A tyrosine on a β-strand lay in the middle of this site on the bacterial UPF0102 protein SAMN02745152_00636, next to a nonpolar patch bordered by acidic side chains. The binder was a 92-residue minibinder that met this surface with two helices. Every structure described here, and every gain, loss or lack of effect, was estimated by computation and not measured.

Target sequence: MTRLSDSILSEQPSKRSVGNDGENRAALFLESRGYTIIARNWRTRFGEIDIIAQKSDLLVFAEVKTLPSGGLETLAHELNLRKQKRIIETSKFFLAKHRQYNNSKIRFDVLAIDVPELEPVYHIEDAFSELV

Starting binder sequence: GETPEERRRRKRRELAELRREEADARRRLRERRALYEKHRRRKAAVEAAGGEGAEAELARLDAILEGAEMLRAITLRRIGKIRAEIRRIRAE

The two are predicted to dock like this:
């Protein structure tokens, strides 16, 4: 029937953050690895970047993917070229609006969440790039 | 400005960071190769055993191997970029 574990947790903020649990875990993971979170859920009418993070002169645009079933077999499908292009185009808009990053090195990462064959938060550095 | 001594110190710091990044990427490559090899061996075992359900299991394993191969390829490309950057900085 109904699981009692969720009904026992009566914290108001945790109810709103349940939908963002994977992104919260990805952000905490990146912070634990020395990144500073610049922005989350940065939107344009053409797309959204889940996490923007900085480490030294590197600016990272990260996509967060939760792949609960199917494991690795769905990962390649989820990183399709159309999605990659949309993320890259959205990042250009961010850079145009935030000129302080003009000289930064740019990298596009994926944080895979809860993929059975991988660690709970699995960091895929340089998952794609514009100059492929 | 940029004195020759400042330039040498900057290059040294940048190279040290890139070497740490390369070591991390090579550790990741070993992990991702092990993941691929694990499922490759499982596939071989299913092929040898055959039987009911083997076709479906092989299809699942083929898709998993594609994902694992993608992870290996990403990591190899990253190592290549790091090594190219190291060469570029040393040539400055």

At the start, R28 and R32 in the binder's first helix lay against that tyrosine, target Y122. In the second helix, binder I64, M70, L71 and I74 covered a patch that included target L72, L75, L79, I124 and A127. All mutations were in the binder, and each mutant was built on and compared with the best design so far.

R28K+A63R came out ahead in the prediction. In the first helix, K28 kept the arginine's hydrogen bond to the backbone of target H123 and exchanged packing on target Y122 for a salt bridge with target E125. In the second, R63 lay against target E73 as the alanine had. Both put positive charge by an acidic residue, which may have helped, though neither was tested alone. Binder E17, D24 and H39 also gained polar contacts with target K55, R33 and E117, respectively. Both mutations were carried forward.

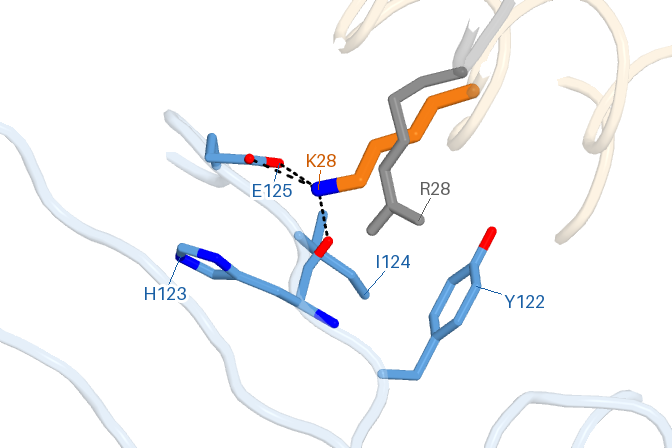
R28K near target Y122, H123 and E125, with the old side chain in gray, the new one in orange and target residues in blue. Dashes in these pictures mark polar contacts in a single prediction; the text goes by what most predictions agree on, which may be fewer bonds.

H39Y+R60K was computed to be unfavorable. Y39, in the first helix, rested on target E117 without the histidine's hydrogen bond. K60, in the second, only grazed target E73, with which the arginine had formed a salt bridge. Binder E17, D24 and K38 lost salt bridges too, so the cost may have come from weaker polar pairing, caused by either mutation.

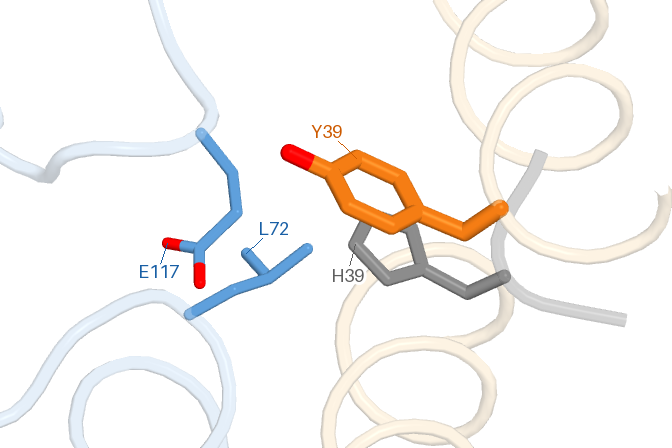
H39Y beside target L72 and E117.

I74G came out far behind in the prediction. The isoleucine had packed against target I124 and A127, whereas glycine made no lasting contact. Removing the side chain probably left this nonpolar surface uncovered, and glycine may also have destabilized the second helix.

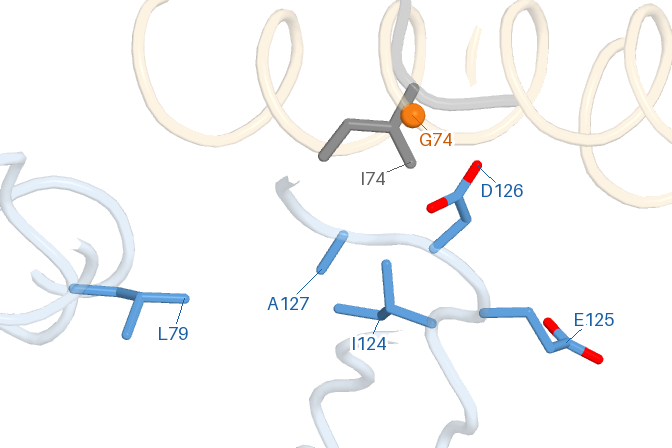
I74G with target L79, I124 and A127.

For D24W+R32F, both in the first helix, the computed effect was unfavorable. W24 gave up a salt bridge with target R33 to lie on target Y122, while F32 touched target L118 and Y122 but could not hydrogen-bond to the tyrosine as the arginine had. Binder K28 shifted from target H123 and E125 toward target E119 and Y122. The added aromatic packing apparently did not repay the lost polar contacts.

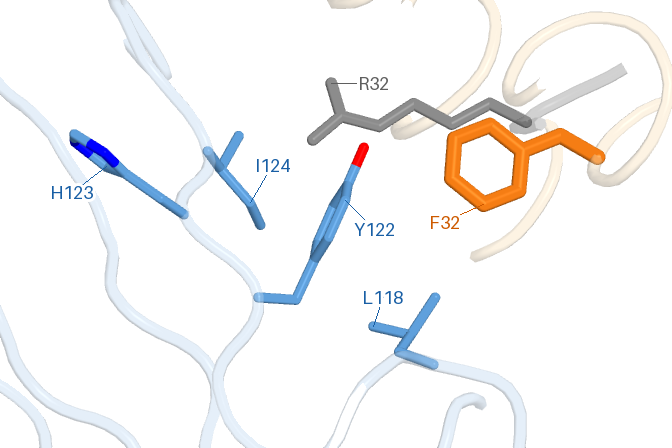
R32F with target L118, Y122, H123 and I124.

R32K finished behind in the prediction. Lysine kept the charge and the packing on target Y122 but lost the hydrogen bond to it. Binder L71 also came off that tyrosine, and K28 lost its salt bridge with target E125, so the cost may have lain partly in these neighboring contacts.

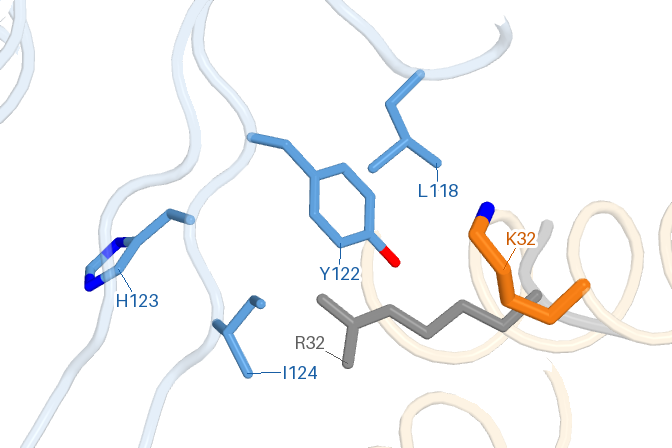
R32K near target L118 and Y122.

I64R was computed to be unfavorable. The isoleucine had touched both target L72 and E73. Arginine left the leucine and formed a salt bridge with the glutamate, while binder R60 lost its own bridge to that residue. The mutant thus seemed to sacrifice nonpolar packing merely to replace one ion pair with another.

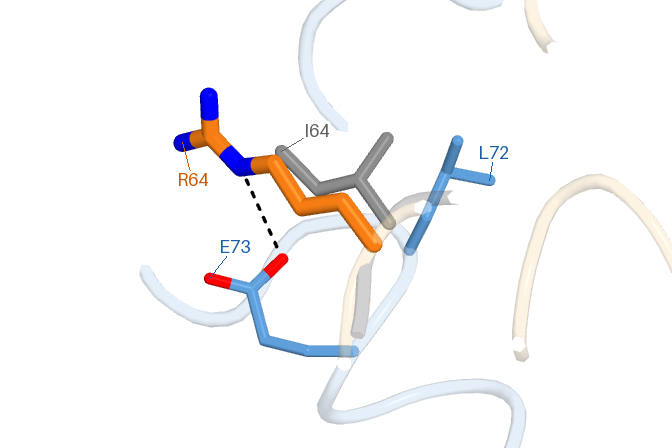
I64R beside target L72 and E73.

The prediction put I74Y behind the best design so far. Tyrosine kept the contacts with target I124 and A127 and also reached target L79, so the contacts alone did not explain the result. A bulky ring with a polar tip may have fitted this patch less well than a compact aliphatic side chain.

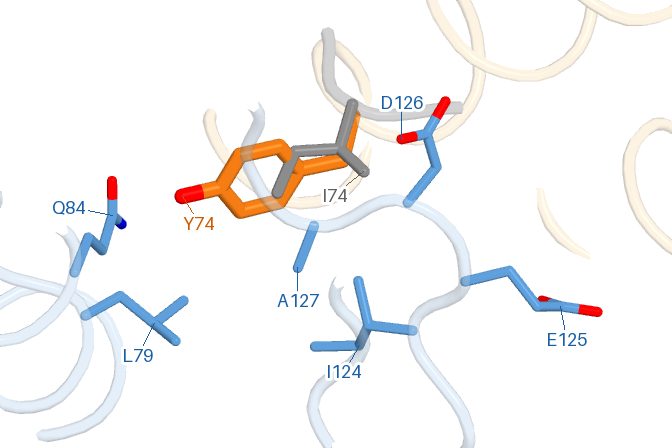
I74Y with target L79, Q84, I124 and A127.

E17R left the prediction about where it was. The charge reversal in the first helix removed a salt bridge with target K55 and placed the arginine near the like charge of target K105. The bridge from binder D24 to target R33 also disappeared, suggesting that these ion pairs contributed little. The mutation was not kept.

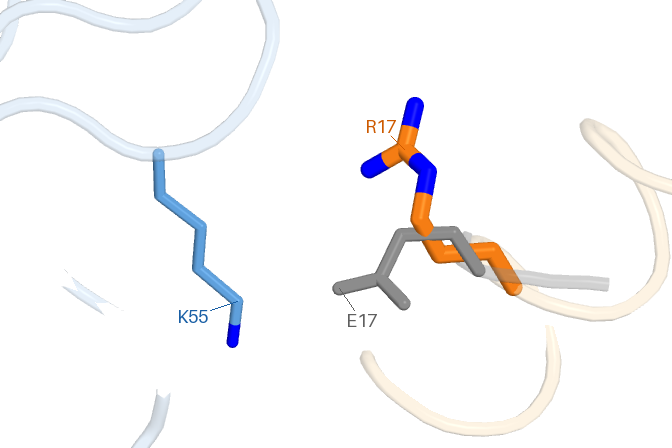
E17R near target K55.

E17D+R77V was computed to be roughly neutral and was set aside. The shorter D17 no longer reached target K55, and V77, in the second helix, lost the arginine's hydrogen bond to the backbone of target D126. Neither new residue held a stable contact, so both old interactions appeared dispensable.

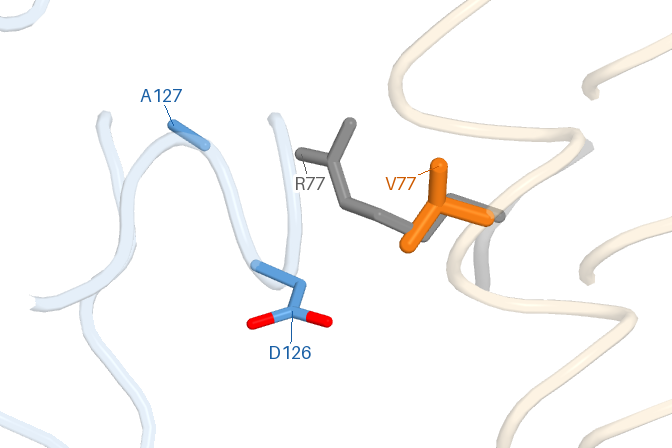
R77V with target D126 and A127.

R32E+R78N came out behind in the prediction. E32 still hydrogen-bonded to target Y122 but no longer packed against it. N78, in the second helix, replaced the arginine's packing and salt bridge on target E125 with a hydrogen bond to its backbone, and binder K28 lost its bridge to the same glutamate. Reduced packing or a more negative binder facing an acidic surface could have been responsible.

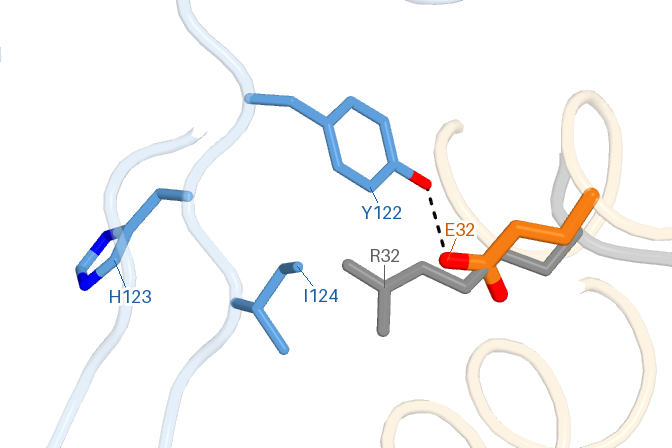
R32E beside target Y122, H123 and I124.

A68L+R78H, both in the second helix, was computed to be favorable. L68 just brushed target L72, where alanine had made no regular contact. H78 gave up the salt bridge with target E125 but lay against target E125 and D126, and it removed a positive charge from the vicinity of target R107. Relief of that repulsion was a plausible cause, although the leucine may have contributed as well. Both mutations were carried forward.

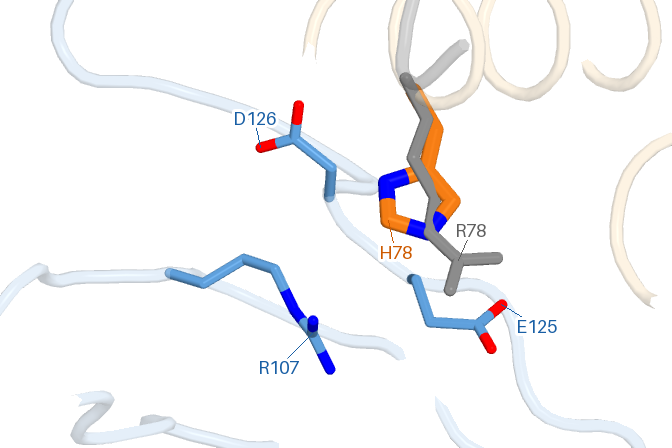
R78H with target R107, E125 and D126.

R32L came out ahead in the prediction and was kept. Leucine made only slight contact with target Y122, losing the arginine's hydrogen bond and packing, while binder E17 gained packing and E21 a salt bridge on target K55. The local contacts did not explain the gain. Since lysine had fallen behind here, as had phenylalanine and glutamate in double mutants, a moderately sized, uncharged residue that favors helices may have let the first helix sit better.

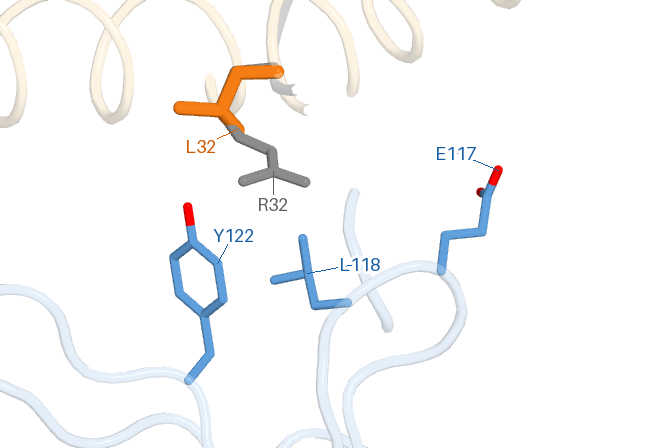
R32L near target E117, L118 and Y122.

R88L made no appreciable difference to the prediction and was not retained. Near the end of the second helix, the arginine had been close to the like charge of target K105, and leucine stayed clear of the target. Any repulsion there was probably weak, as is common between flexible side chains in water.

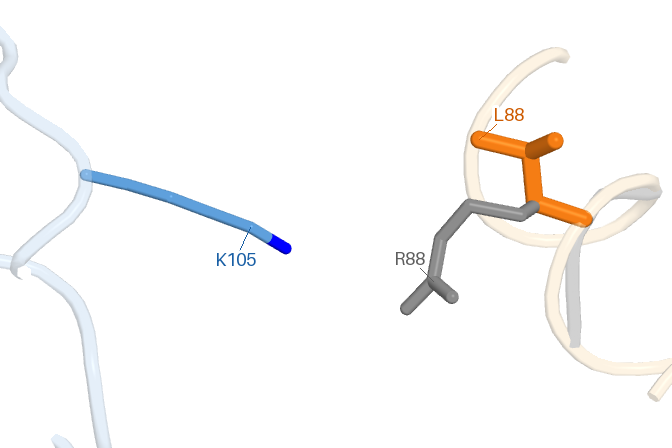
R88L with target K105.

With R77Y, the prediction was again about level, and the arginine stayed. Tyrosine lay against target D126 in place of the arginine's salt bridge and backbone hydrogen bond, while binder H78 gained a hydrogen bond to that aspartate. The changes may have offset each other, or position 77 may simply have mattered little.

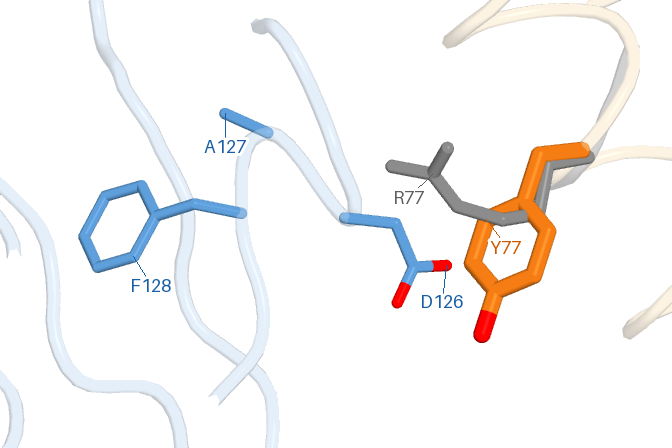
R77Y beside target D126, A127 and F128.

E17K+R63Y was computed to be unfavorable. K17 lost the packing and salt bridge on target K55 and only skimmed target S56. Y63 kept the contact with target E73, added target A76 and H77, and hydrogen-bonded to the histidine. However, binder L71 came away from target L75 and Y122, and binder E66 from target A76. The earlier tolerance at position 17 pointed toward the tyrosine, perhaps through the loss of positive charge beside target E73, but it was not tested alone.

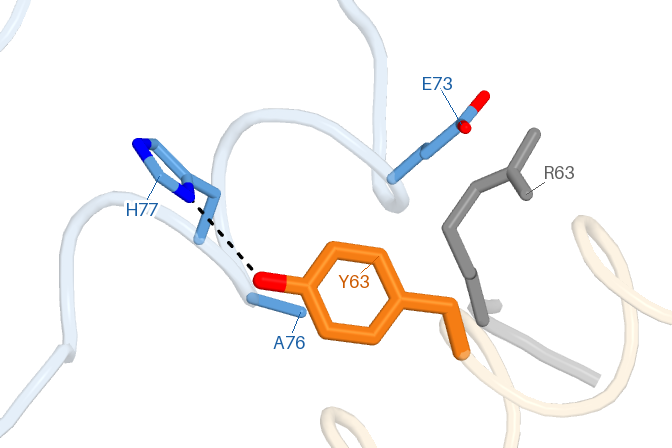
R63Y with target E73, A76 and H77.

E66D came out about even in the prediction and was dropped. The glutamate, in the second helix, had rested on target A76, which the shorter aspartate scarcely reached. This contact between a charged side chain and a small nonpolar one seemed to be worth little.

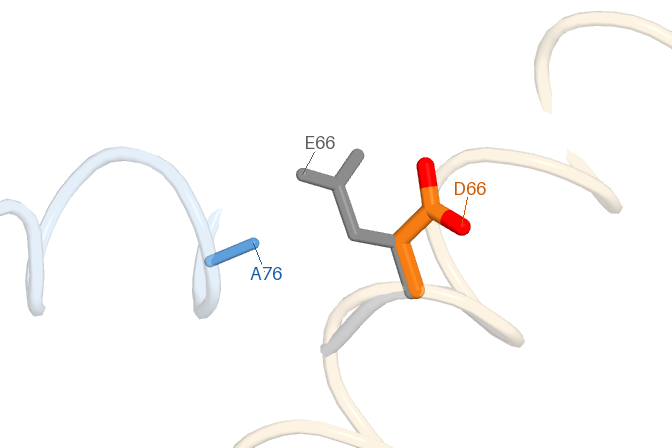
E66D near target A76.

In the prediction, R77K+H78K came out behind. K77 lost the arginine's polar bonds to target D126, while K78 kept the packing on target E125 and added a salt bridge to it. Binder E17 and D24 also lost contacts. Because position 77 had tolerated other residues, the likelier cause was the return of a positive charge at 78, on the side toward target R107, though the pair left this unresolved.

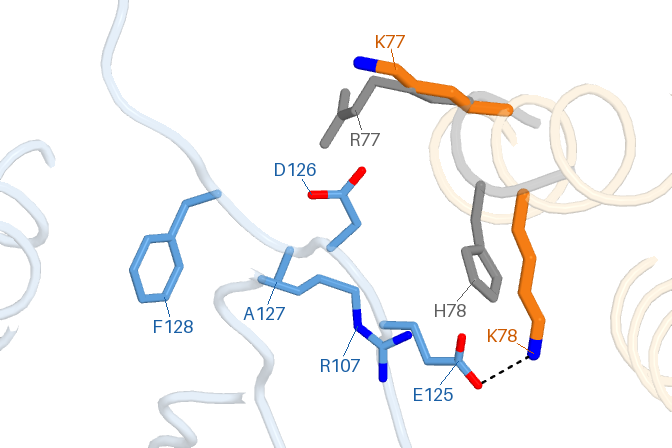
R77K+H78K with target R107, E125 and D126.

G67M was computed to have little net effect and was not adopted. In the middle of the second helix, methionine packed against target L75 and A76, which glycine had hardly reached. Meanwhile binder E66 lost its contact with target A76, and binder L71 its contacts with target L75 and Y122, so the new packing may only have displaced existing packing.

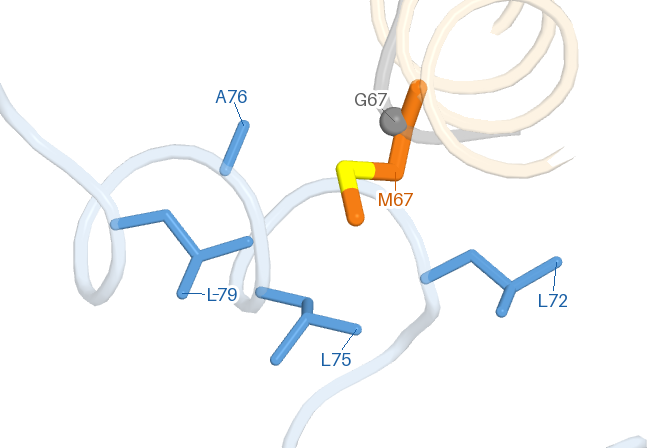
G67M with target L72, L75, A76 and L79.

The best design overall was R28K+R32L+A63R+A68L+R78H. It came out far ahead of the start in the prediction, and its interface was modelled with confidence.

Final binder sequence: GETPEERRRRKRRELAELRREEADARRKLRELRALYEKHRRRKAAVEAAGGEGAEAELARLDRILEGLEMLRAITLRHIGKIRAEIRRIRAE

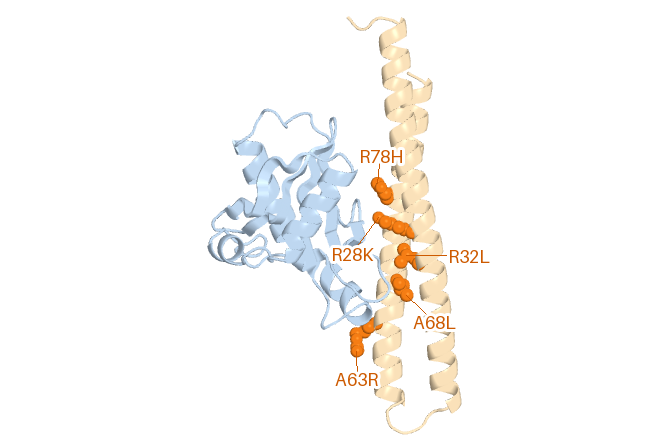
The whole final complex, with the target in pale blue, the binder in pale orange and the side chains that differ from the start as orange spheres.

Against this target, the predictions favored a nonpolar face on the binder's second helix: I64 on target L72, M70 on target L79, L71 on target L75, Y122 and I124, and I74 on target I124 and A127. The evidence was strongest for isoleucine at 74, where glycine was very unfavorable and tyrosine also fell behind, and at 64, where arginine was unfavorable. Binder M70 and L71 were never varied, so their role rested on contacts alone.

Around that core, the favored binder had K28 by target E125, R60 and R63 by target E73, H39 by target E117, leucine at 68, and histidine rather than arginine or lysine at 78, all on evidence from double mutants. Leucine at 32 was favorable by itself despite little direct contact. Binder positions 17, 66, 67, 77 and 88 each tolerated a change without gaining from it. The predictions argued against stripping or enlarging the side chain at 74, trading nonpolar packing for a redundant salt bridge and, more tentatively, placing positive charge near target R107.